Designing a nanobody against a DUF1150 protein

A proline stands in a loop between two short helices of this target, a DUF1150 domain-containing protein from Pseudomonadota. The binder is a 117-residue nanobody, numbered sequentially along its chain. All structures and effects described here are computer predictions, not measurements.

The target sequence: MLNDENTPRFDAEPIVYIRHLGADEVQDLVPANALEGIGRPEDLFIVSSADGQQLAIVEGRDAAFAAARLHDLTPVSVH

The starting nanobody: QVQLAESGGGLVQPGGSLRLSCSASGGTSGITAMGWYRQAPGKQRELVASIFFLLGGRTNYADSVKGRFTISRDNVEKRVYLEMNNLKPEDTAVYYCNAFRRGTDYWGQGTQVTVSS

This is the structural model for those sequences.
């Protein structure tokens, strides 16, 4: 679930950061039973708020950007 | 150190319902999943239900409980619930809360559920 209704909206849409997860990070964040049914576990991306809060993990970079925009957030790629 | 507290177990007749609750404390930042496992006498501990906080709240259920059990979460605190409906004698077990944090599984002490007429 991306950020909820409590996000302030006084000026621009809030920025979120989208980053690819490395294999070690996937092991730390995703238990083995959650990886069942994921087509490309090497293609997971994390969506984070500007203050570093982890909001969502999404399969596919384009899907991660689309999800952020659907929730009225401004996605920015980071490394 | 993550600490898990289960509640809600008990004795119930077949066809009955119970709701289990589990809360996490003691360093809960970084918990990305919580769930329930169970262990019956003479059997191995098995997954019952899990919920993954960062995969859109994706849930996973053992085939034997699908349609009867529902896992849910508190949006504010690291707390999960297991609603168990249409309970059967084969659901009798000790139910353990589980939390996954930074590659490590944490376990509660367990709560007994007994389904018997």
């Amino acid at each position: 679930m991306l950020n909820d209704e409590n996000t302030p909206r006084f000026d621009a849409e809030p920025i979120v950061y989208i980053r690819h997860l490395g294999a070690d990070e996937v092991q730390d964040l995703v238990p083995a039973n959650a990886l069942e049914g994921i087509g490309r576990p090497e293609d997971l991306f994390i969506v984070s708020s500007a203050d570093g809060q982890q909001l969502a993990i999404v399969e596919g970079r384009d899907a991660a950007f689309a999800a952020a925009r659907l929730h009225d957030l401004t996605p920015v790629s980071v490394h | 150190q993550v600490q898990l507290a289960e509640s809600g177990g008990g004795l119930v007749q077949p066809g009955g319902s119970l709701r289990l609750s589990c809360s996490a404390s003691g360093g809960t930042s970084g918990i990305t999943a919580m769930g329930w496992y169970r262990q019956a006498p003479g059997k191995q501990r098995e997954l019952v239900a899990s919920i993954f906080f960062l995969l859109g709240g994706r849930t996973n259920y053992a085939d034997s409980v699908k349609g009867r059990f529902t896992i849910s979460r508190d949006n504010v605190e690291k707390r999960v619930y297991l609603e168990m409906n249409n309970l059967k004698p084969e659901d009798t077990a000790v139910y353990y809360c589980n939390a996954f944090r930074r590659g490590t599984d944490y376990w509660g002490q367990g709560t007994q559920v007994t389904v018997s007429s």

That proline is the target's Pro31. Asp28 and Leu29 lie in the helix before it and Asn33 and Ala34 in the helix after, while Leu55 to Ile57 lie in a nearby strand. Each variant is made from the parent sequence, the best design so far, and compared with it. Mutations always refer to the nanobody.

How does G30L/R102G compare with the parent sequence? Gly30 in CDR1 has no steady contact, and Arg102 in CDR3 only grazes the target's Asp28. Result: It probably underperforms, and is dropped. The model cannot place this variant reliably, and such sparse contacts do not explain why.

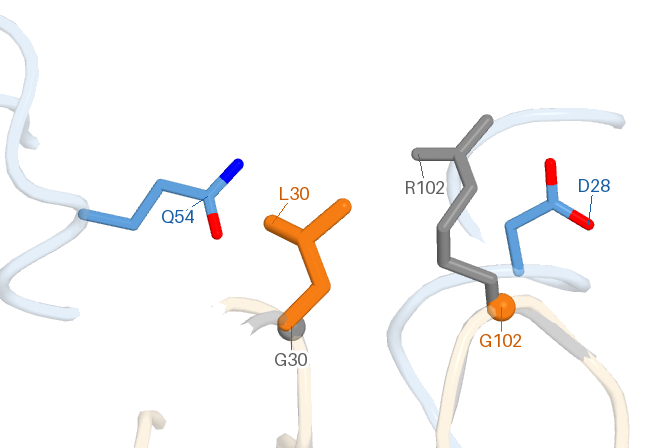
G30L/R102G near the target's Asp28 and Gln54, with old side chains gray, new ones orange and target residues blue. Here and below, any dashes link polar atoms that lie close in one sampled model; only those that persist from model to model count as bonds in the text.

What is the expected affinity change for T32S? Thr32 in CDR1 rests against the target's Leu29 and hydrogen-bonds to its backbone. Result: A predicted increase, so Ser32 is kept. Serine preserves both interactions, suggesting that the hydroxyl matters more than threonine's methyl group. The contacts do not explain the gain itself.

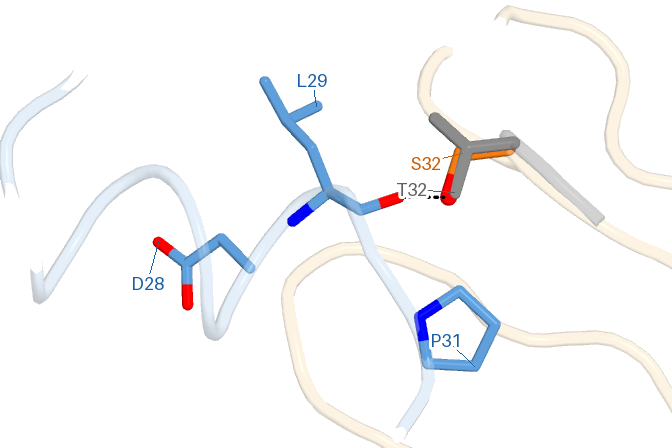
T32S beside the target's Asp28, Leu29 and Pro31.

Would L54I/F100G mature affinity? Leu54 in CDR2 meets the target's Gln54, Leu55 and Ile57, sharing a backbone hydrogen bond with the last. Phe100 in CDR3 covers the target from Asp28 to Pro31. Result: No, predicted affinity erodes sharply. No dependable arrangement emerges. Losing the aromatic ring plausibly leaves a large gap, but isoleucine's branching may also contribute.

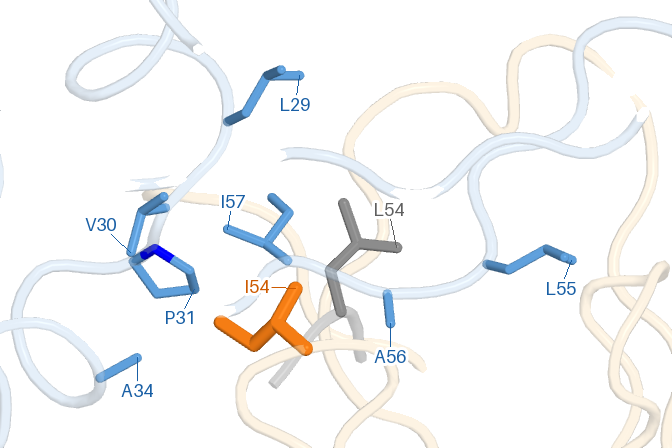
L54I with the target's Leu29 to Pro31, Ala34 and Leu55 to Ile57.

Does S32I/G103E hurt binding? Ser32 bonds to the target's Leu29 backbone, and Gly103 in CDR3 makes a backbone hydrogen bond with the target's Asp28. Result: Yes, predicted binding suffers badly. The placement becomes uncertain. Isoleucine has no hydroxyl to offer, and glutamate brings negative charge toward an aspartate, so either could be responsible.

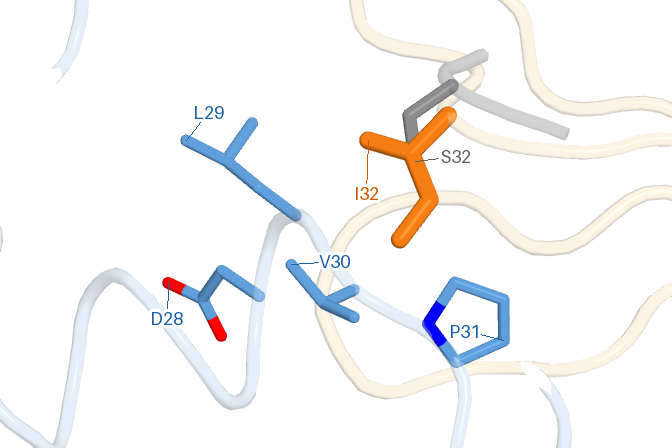
S32I, laid onto the earlier design's pose, beside the target's Asp28 to Pro31.

How would binding shift with F52I/L54F/F100Y? Phe52 in CDR2 lies against the target's Pro31, Asn33 and Ala34, Leu54 against its strand, and Phe100 across its Asp28 to Pro31. Result: It would likely weaken greatly. The model finds no convincing fit. Reshaping three hydrophobic side chains at once may spoil the match between the surfaces.

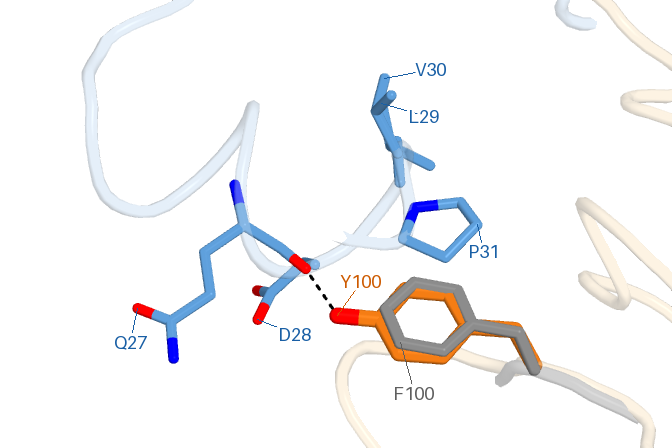
F100Y next to the target's Gln27 to Pro31.

How does S32I/S50Y fare against the parent sequence? Ser32 hydrogen-bonds to the target's Leu29 backbone, and Ser50 in CDR2 to the target's Asn33. Result: It probably falls far short. The complex is too uncertain to read contacts from. Both small polar residues become bulkier, which could cost hydrogen bonds and crowd the interface.

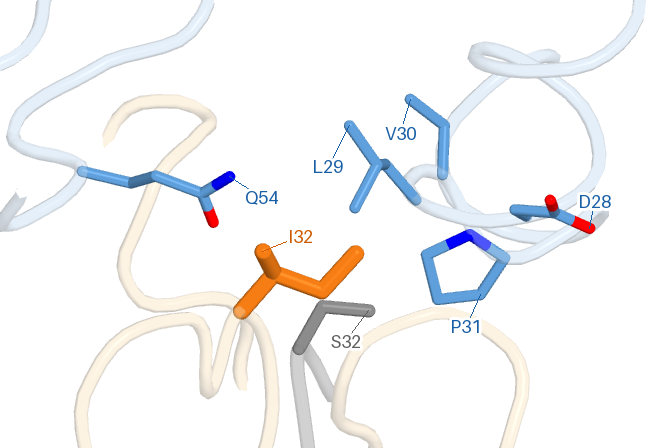
S32I with the target's Asp28 to Pro31 and Gln54.

What affinity change is expected from F100L/R102K? Phe100 covers the target's Asp28 to Pro31, and Arg102 now shares a backbone hydrogen bond with that aspartate. Result: A large predicted decrease. The model cannot settle on a binding position. Lysine retains the charge and backbone, so suspicion leans toward losing the flat ring, though the mutations are not separated.

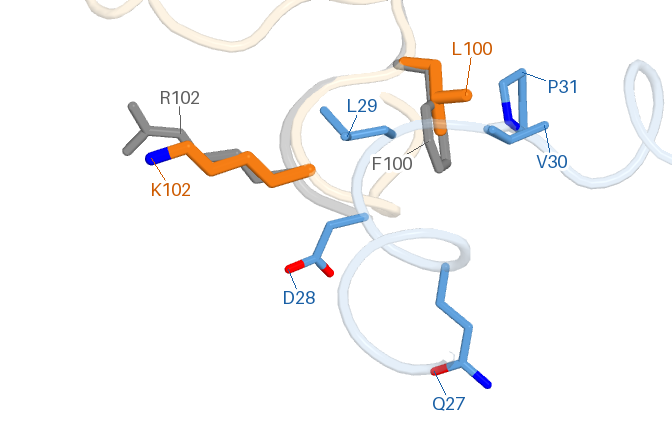
F100L/R102K, laid onto the earlier design's pose, near the target's Gln27 to Pro31.

Is A33G/S50D an affinity-maturing change? Ala33 in CDR1 touches the target's Pro31, and Ser50 bonds to the target's Asn33. Result: No, modelled affinity drops steeply, and Ser32 remains the only mutation kept. This variant also lacks a trustworthy placement. Glycine removes a methyl group from beside the proline, while aspartate may bury a charge.

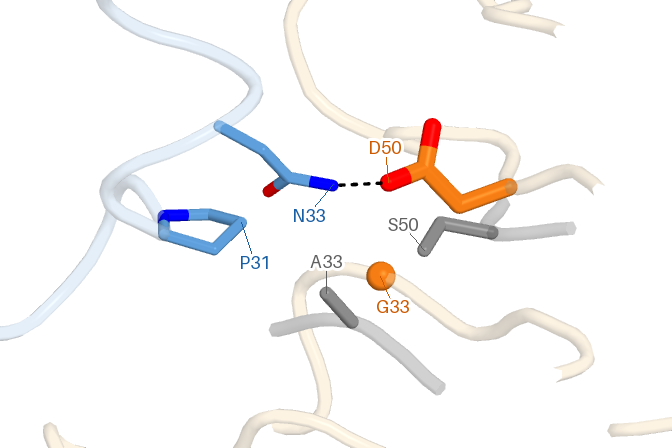
A33G/S50D beside the target's Pro31 and Asn33.

Does G30R/S32T/G57D harm binding? Gly30 and Gly57, the latter in CDR2, have no steady contacts, while Ser32 engages the target's Leu29. Result: No, it is predicted to help, and all three mutations carry forward. Arg30 reaches the target's Gln54, Thr32 keeps serine's interactions, and Asp57 makes no lasting contact. The nanobody's Leu55 loses touch with the target's Ile57. The added contact at Gln54 may help, but this variant alone cannot assign credit.

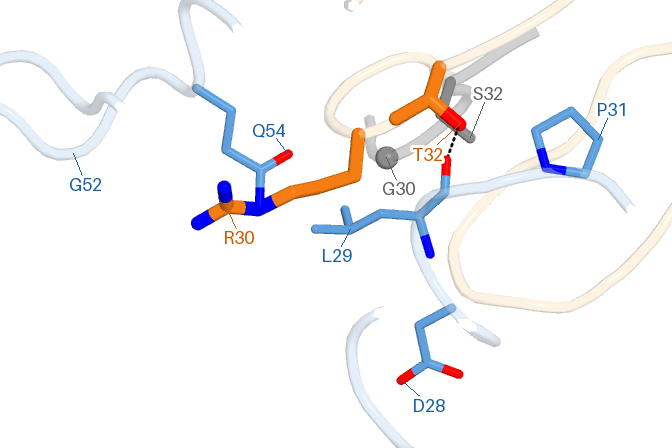
G30R and S32T among the target's Asp28, Leu29, Pro31, Gly52 and Gln54.

How would binding respond to D57G? Asp57 has no steady partner on the target. Result: It would likely weaken, so aspartate stays. Glycine finds no partner either, and the nanobody's Leu54 and Leu55 actually gain contacts with the target's strand. The contacts therefore do not explain the loss. Aspartate may help indirectly, perhaps by restraining CDR2.

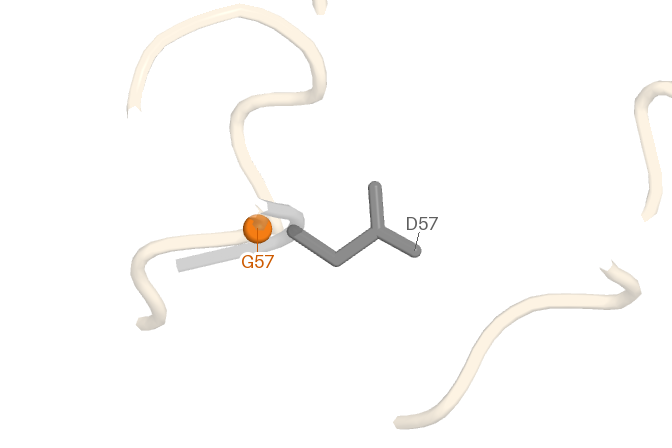
D57G, with no target residue close enough to be drawn.

How does L54P/G103S measure up to the parent sequence? Leu54 touches the target's Gln54, Ala56 and Ile57, with a backbone bond to Ile57, and Gly103 bonds to the target's Asp28 backbone. Result: It probably does much worse. The model yields no reliable complex. Either mutation could distort a loop that pairs with the target's backbone.

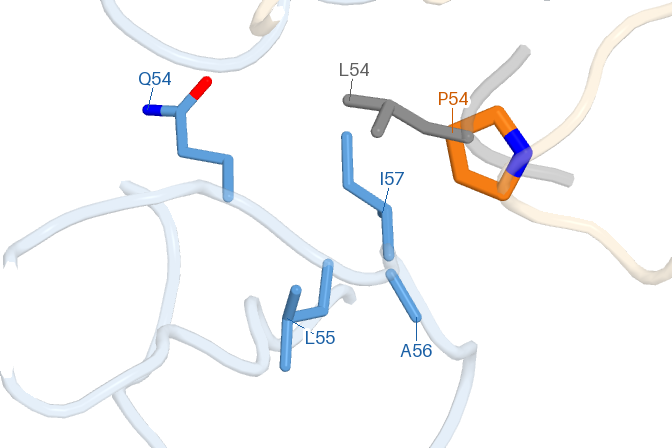
L54P alongside the target's Gln54 to Ile57.

What should happen to affinity with R30P/L55M? Arg30 leans on the target's Gln54, and Leu55 in CDR2 on the target's Ile38. Result: A predicted increase, making this the new parent sequence. Pro30 only brushes Gln54, and the nanobody's Leu54 leaves the target's Ala56, but Met55 meets both Ile38 and Ile57. Its long, flexible side chain may be well suited to bridging those isoleucines.

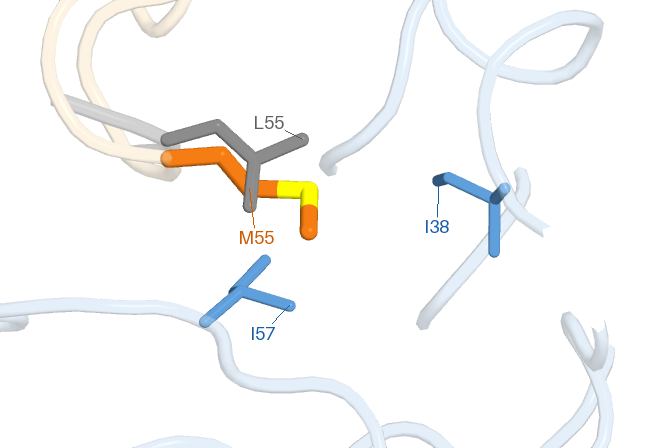
L55M with the target's Ile38 and Ile57.

Would M55L count as affinity maturation? Met55 spans the target's Ile38 and Ile57. Result: No, predicted affinity falls heavily, and methionine stays. Leucine makes only glancing contact with either isoleucine, although the nanobody's Leu54 regains the target's Ala56. This isolates methionine's value alongside Pro30, and suggests that reach and shape matter beyond hydrophobicity.

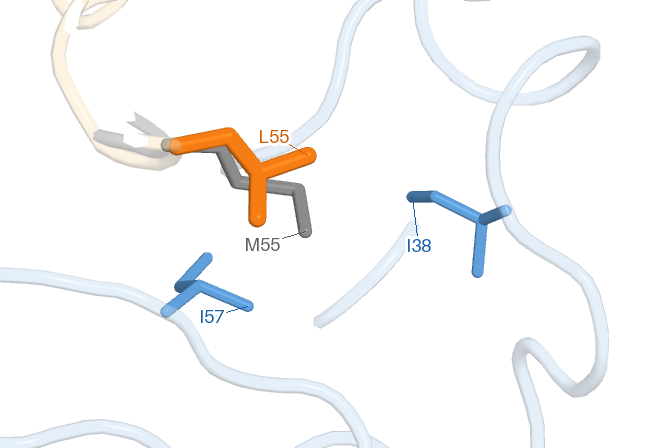
M55L with the target's Ile38 and Ile57.

Does S50H/G103Y hurt binding? Ser50 hydrogen-bonds to the target's Asn33, and Gly103 to its Asp28 backbone. Result: Yes, severely, according to the prediction. His50 touches the target's Pro31 and Asn33 without serine's hydrogen bond. Tyr103 keeps the backbone bond and lies against the target's Gln27 and Asp28. However, the nanobody's Thr32 loses Leu29 entirely, and its Arg102 loses the bond to Asp28. The added bulk may push the nanobody out of position.

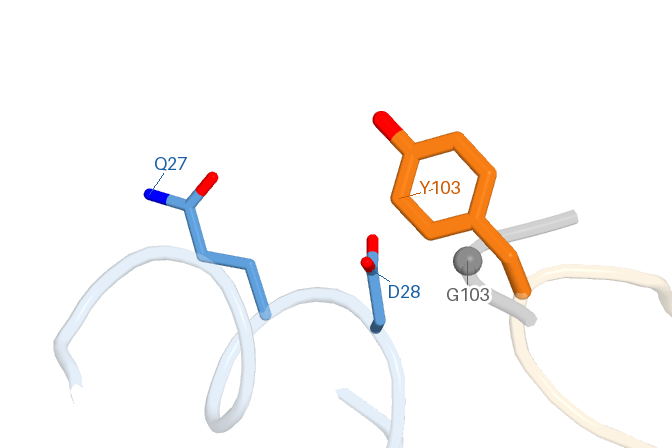
G103Y beside the target's Gln27 and Asp28.

How would binding shift with L54P alone? Leu54 contacts the target's Gln54 and Ile57, with a backbone bond to the latter. Result: It would probably not shift much, and leucine is retained. Pro54 trades Gln54 for the target's Ala56 and keeps both interactions with Ile57, while Met55 gains the target's Val58. The backbone bond presumably uses the carbonyl, which proline still offers. This points to G103S in the earlier pairing, although the parent sequence has since changed.

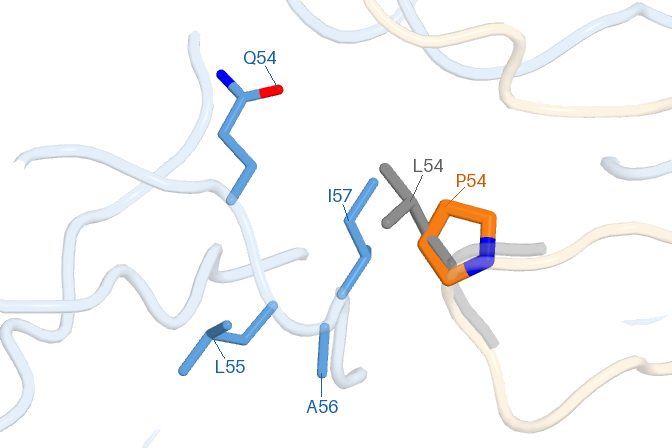
L54P against the target's Gln54 to Ile57.

How does F100W compare with the parent sequence? Phe100 covers the target's Asp28, Leu29, Val30 and Pro31. Result: It probably underperforms by a wide margin, and is dropped. Tryptophan loses Leu29, as does the nanobody's Thr32, and Ala33 parts from Pro31. A new hydrogen bond from the nanobody's Asn60 to the target's Glu36 does not compensate. The larger ring appears to pry CDR1 away.

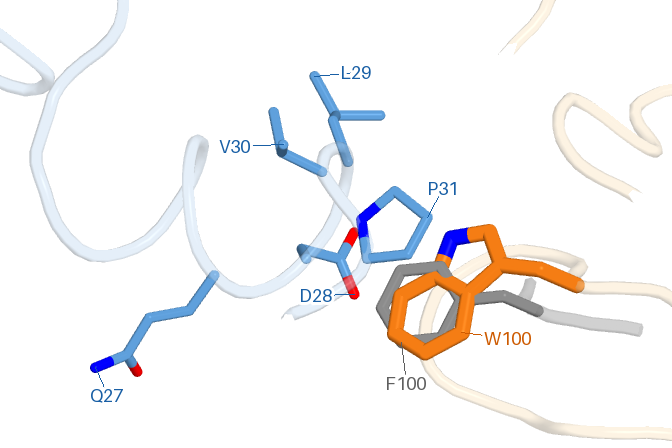
F100W over the target's Gln27 to Pro31.

The best design carries G30P/L55M/G57D relative to the start. It has a confidently modelled interface and is predicted to bind far better.

Its sequence: QVQLAESGGGLVQPGGSLRLSCSASGGTSPITAMGWYRQAPGKQRELVASIFFLMGDRTNYADSVKGRFTISRDNVEKRVYLEMNNLKPEDTAVYYCNAFRRGTDYWGQGTQVTVSS

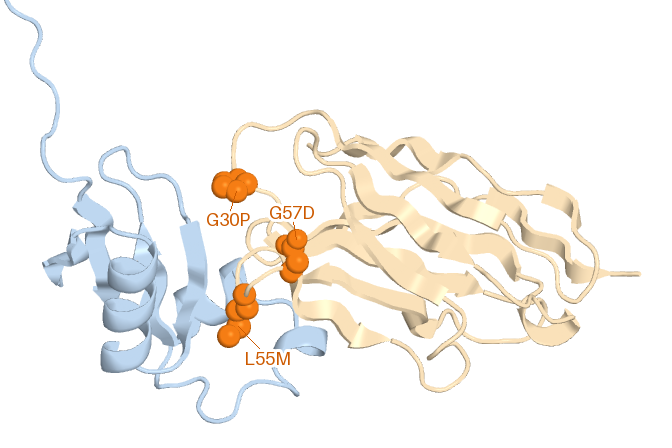
The final complex, with the target pale blue, the nanobody pale orange and side chains that differ from the start as orange spheres.

The predictions favor a close hydrophobic fit around the target's Pro31, supplied by the nanobody's Ala33, Phe52 and Phe100. They also favor small hydroxyl side chains: threonine or serine at nanobody position 32 for the target's Leu29 backbone, and serine at 50 for its Asn33. Arg102 and Gly103 hold the target's Asp28 backbone, while Arg58 and Asn60 bond to the backbone at its Gly37 and Asn33.

Toward the strand, the predictions favor methionine at nanobody position 55 to bridge the target's Ile38 and Ile57, leucine or proline at 54 to keep the backbone pairing, and aspartate over glycine at 57. The clearest things to avoid are tryptophan at 100 and, alongside Pro30, leucine at 55. Isoleucine at 32 and replacements for Ser50 or Gly103 also look risky, though they are tested only in combination with other mutations.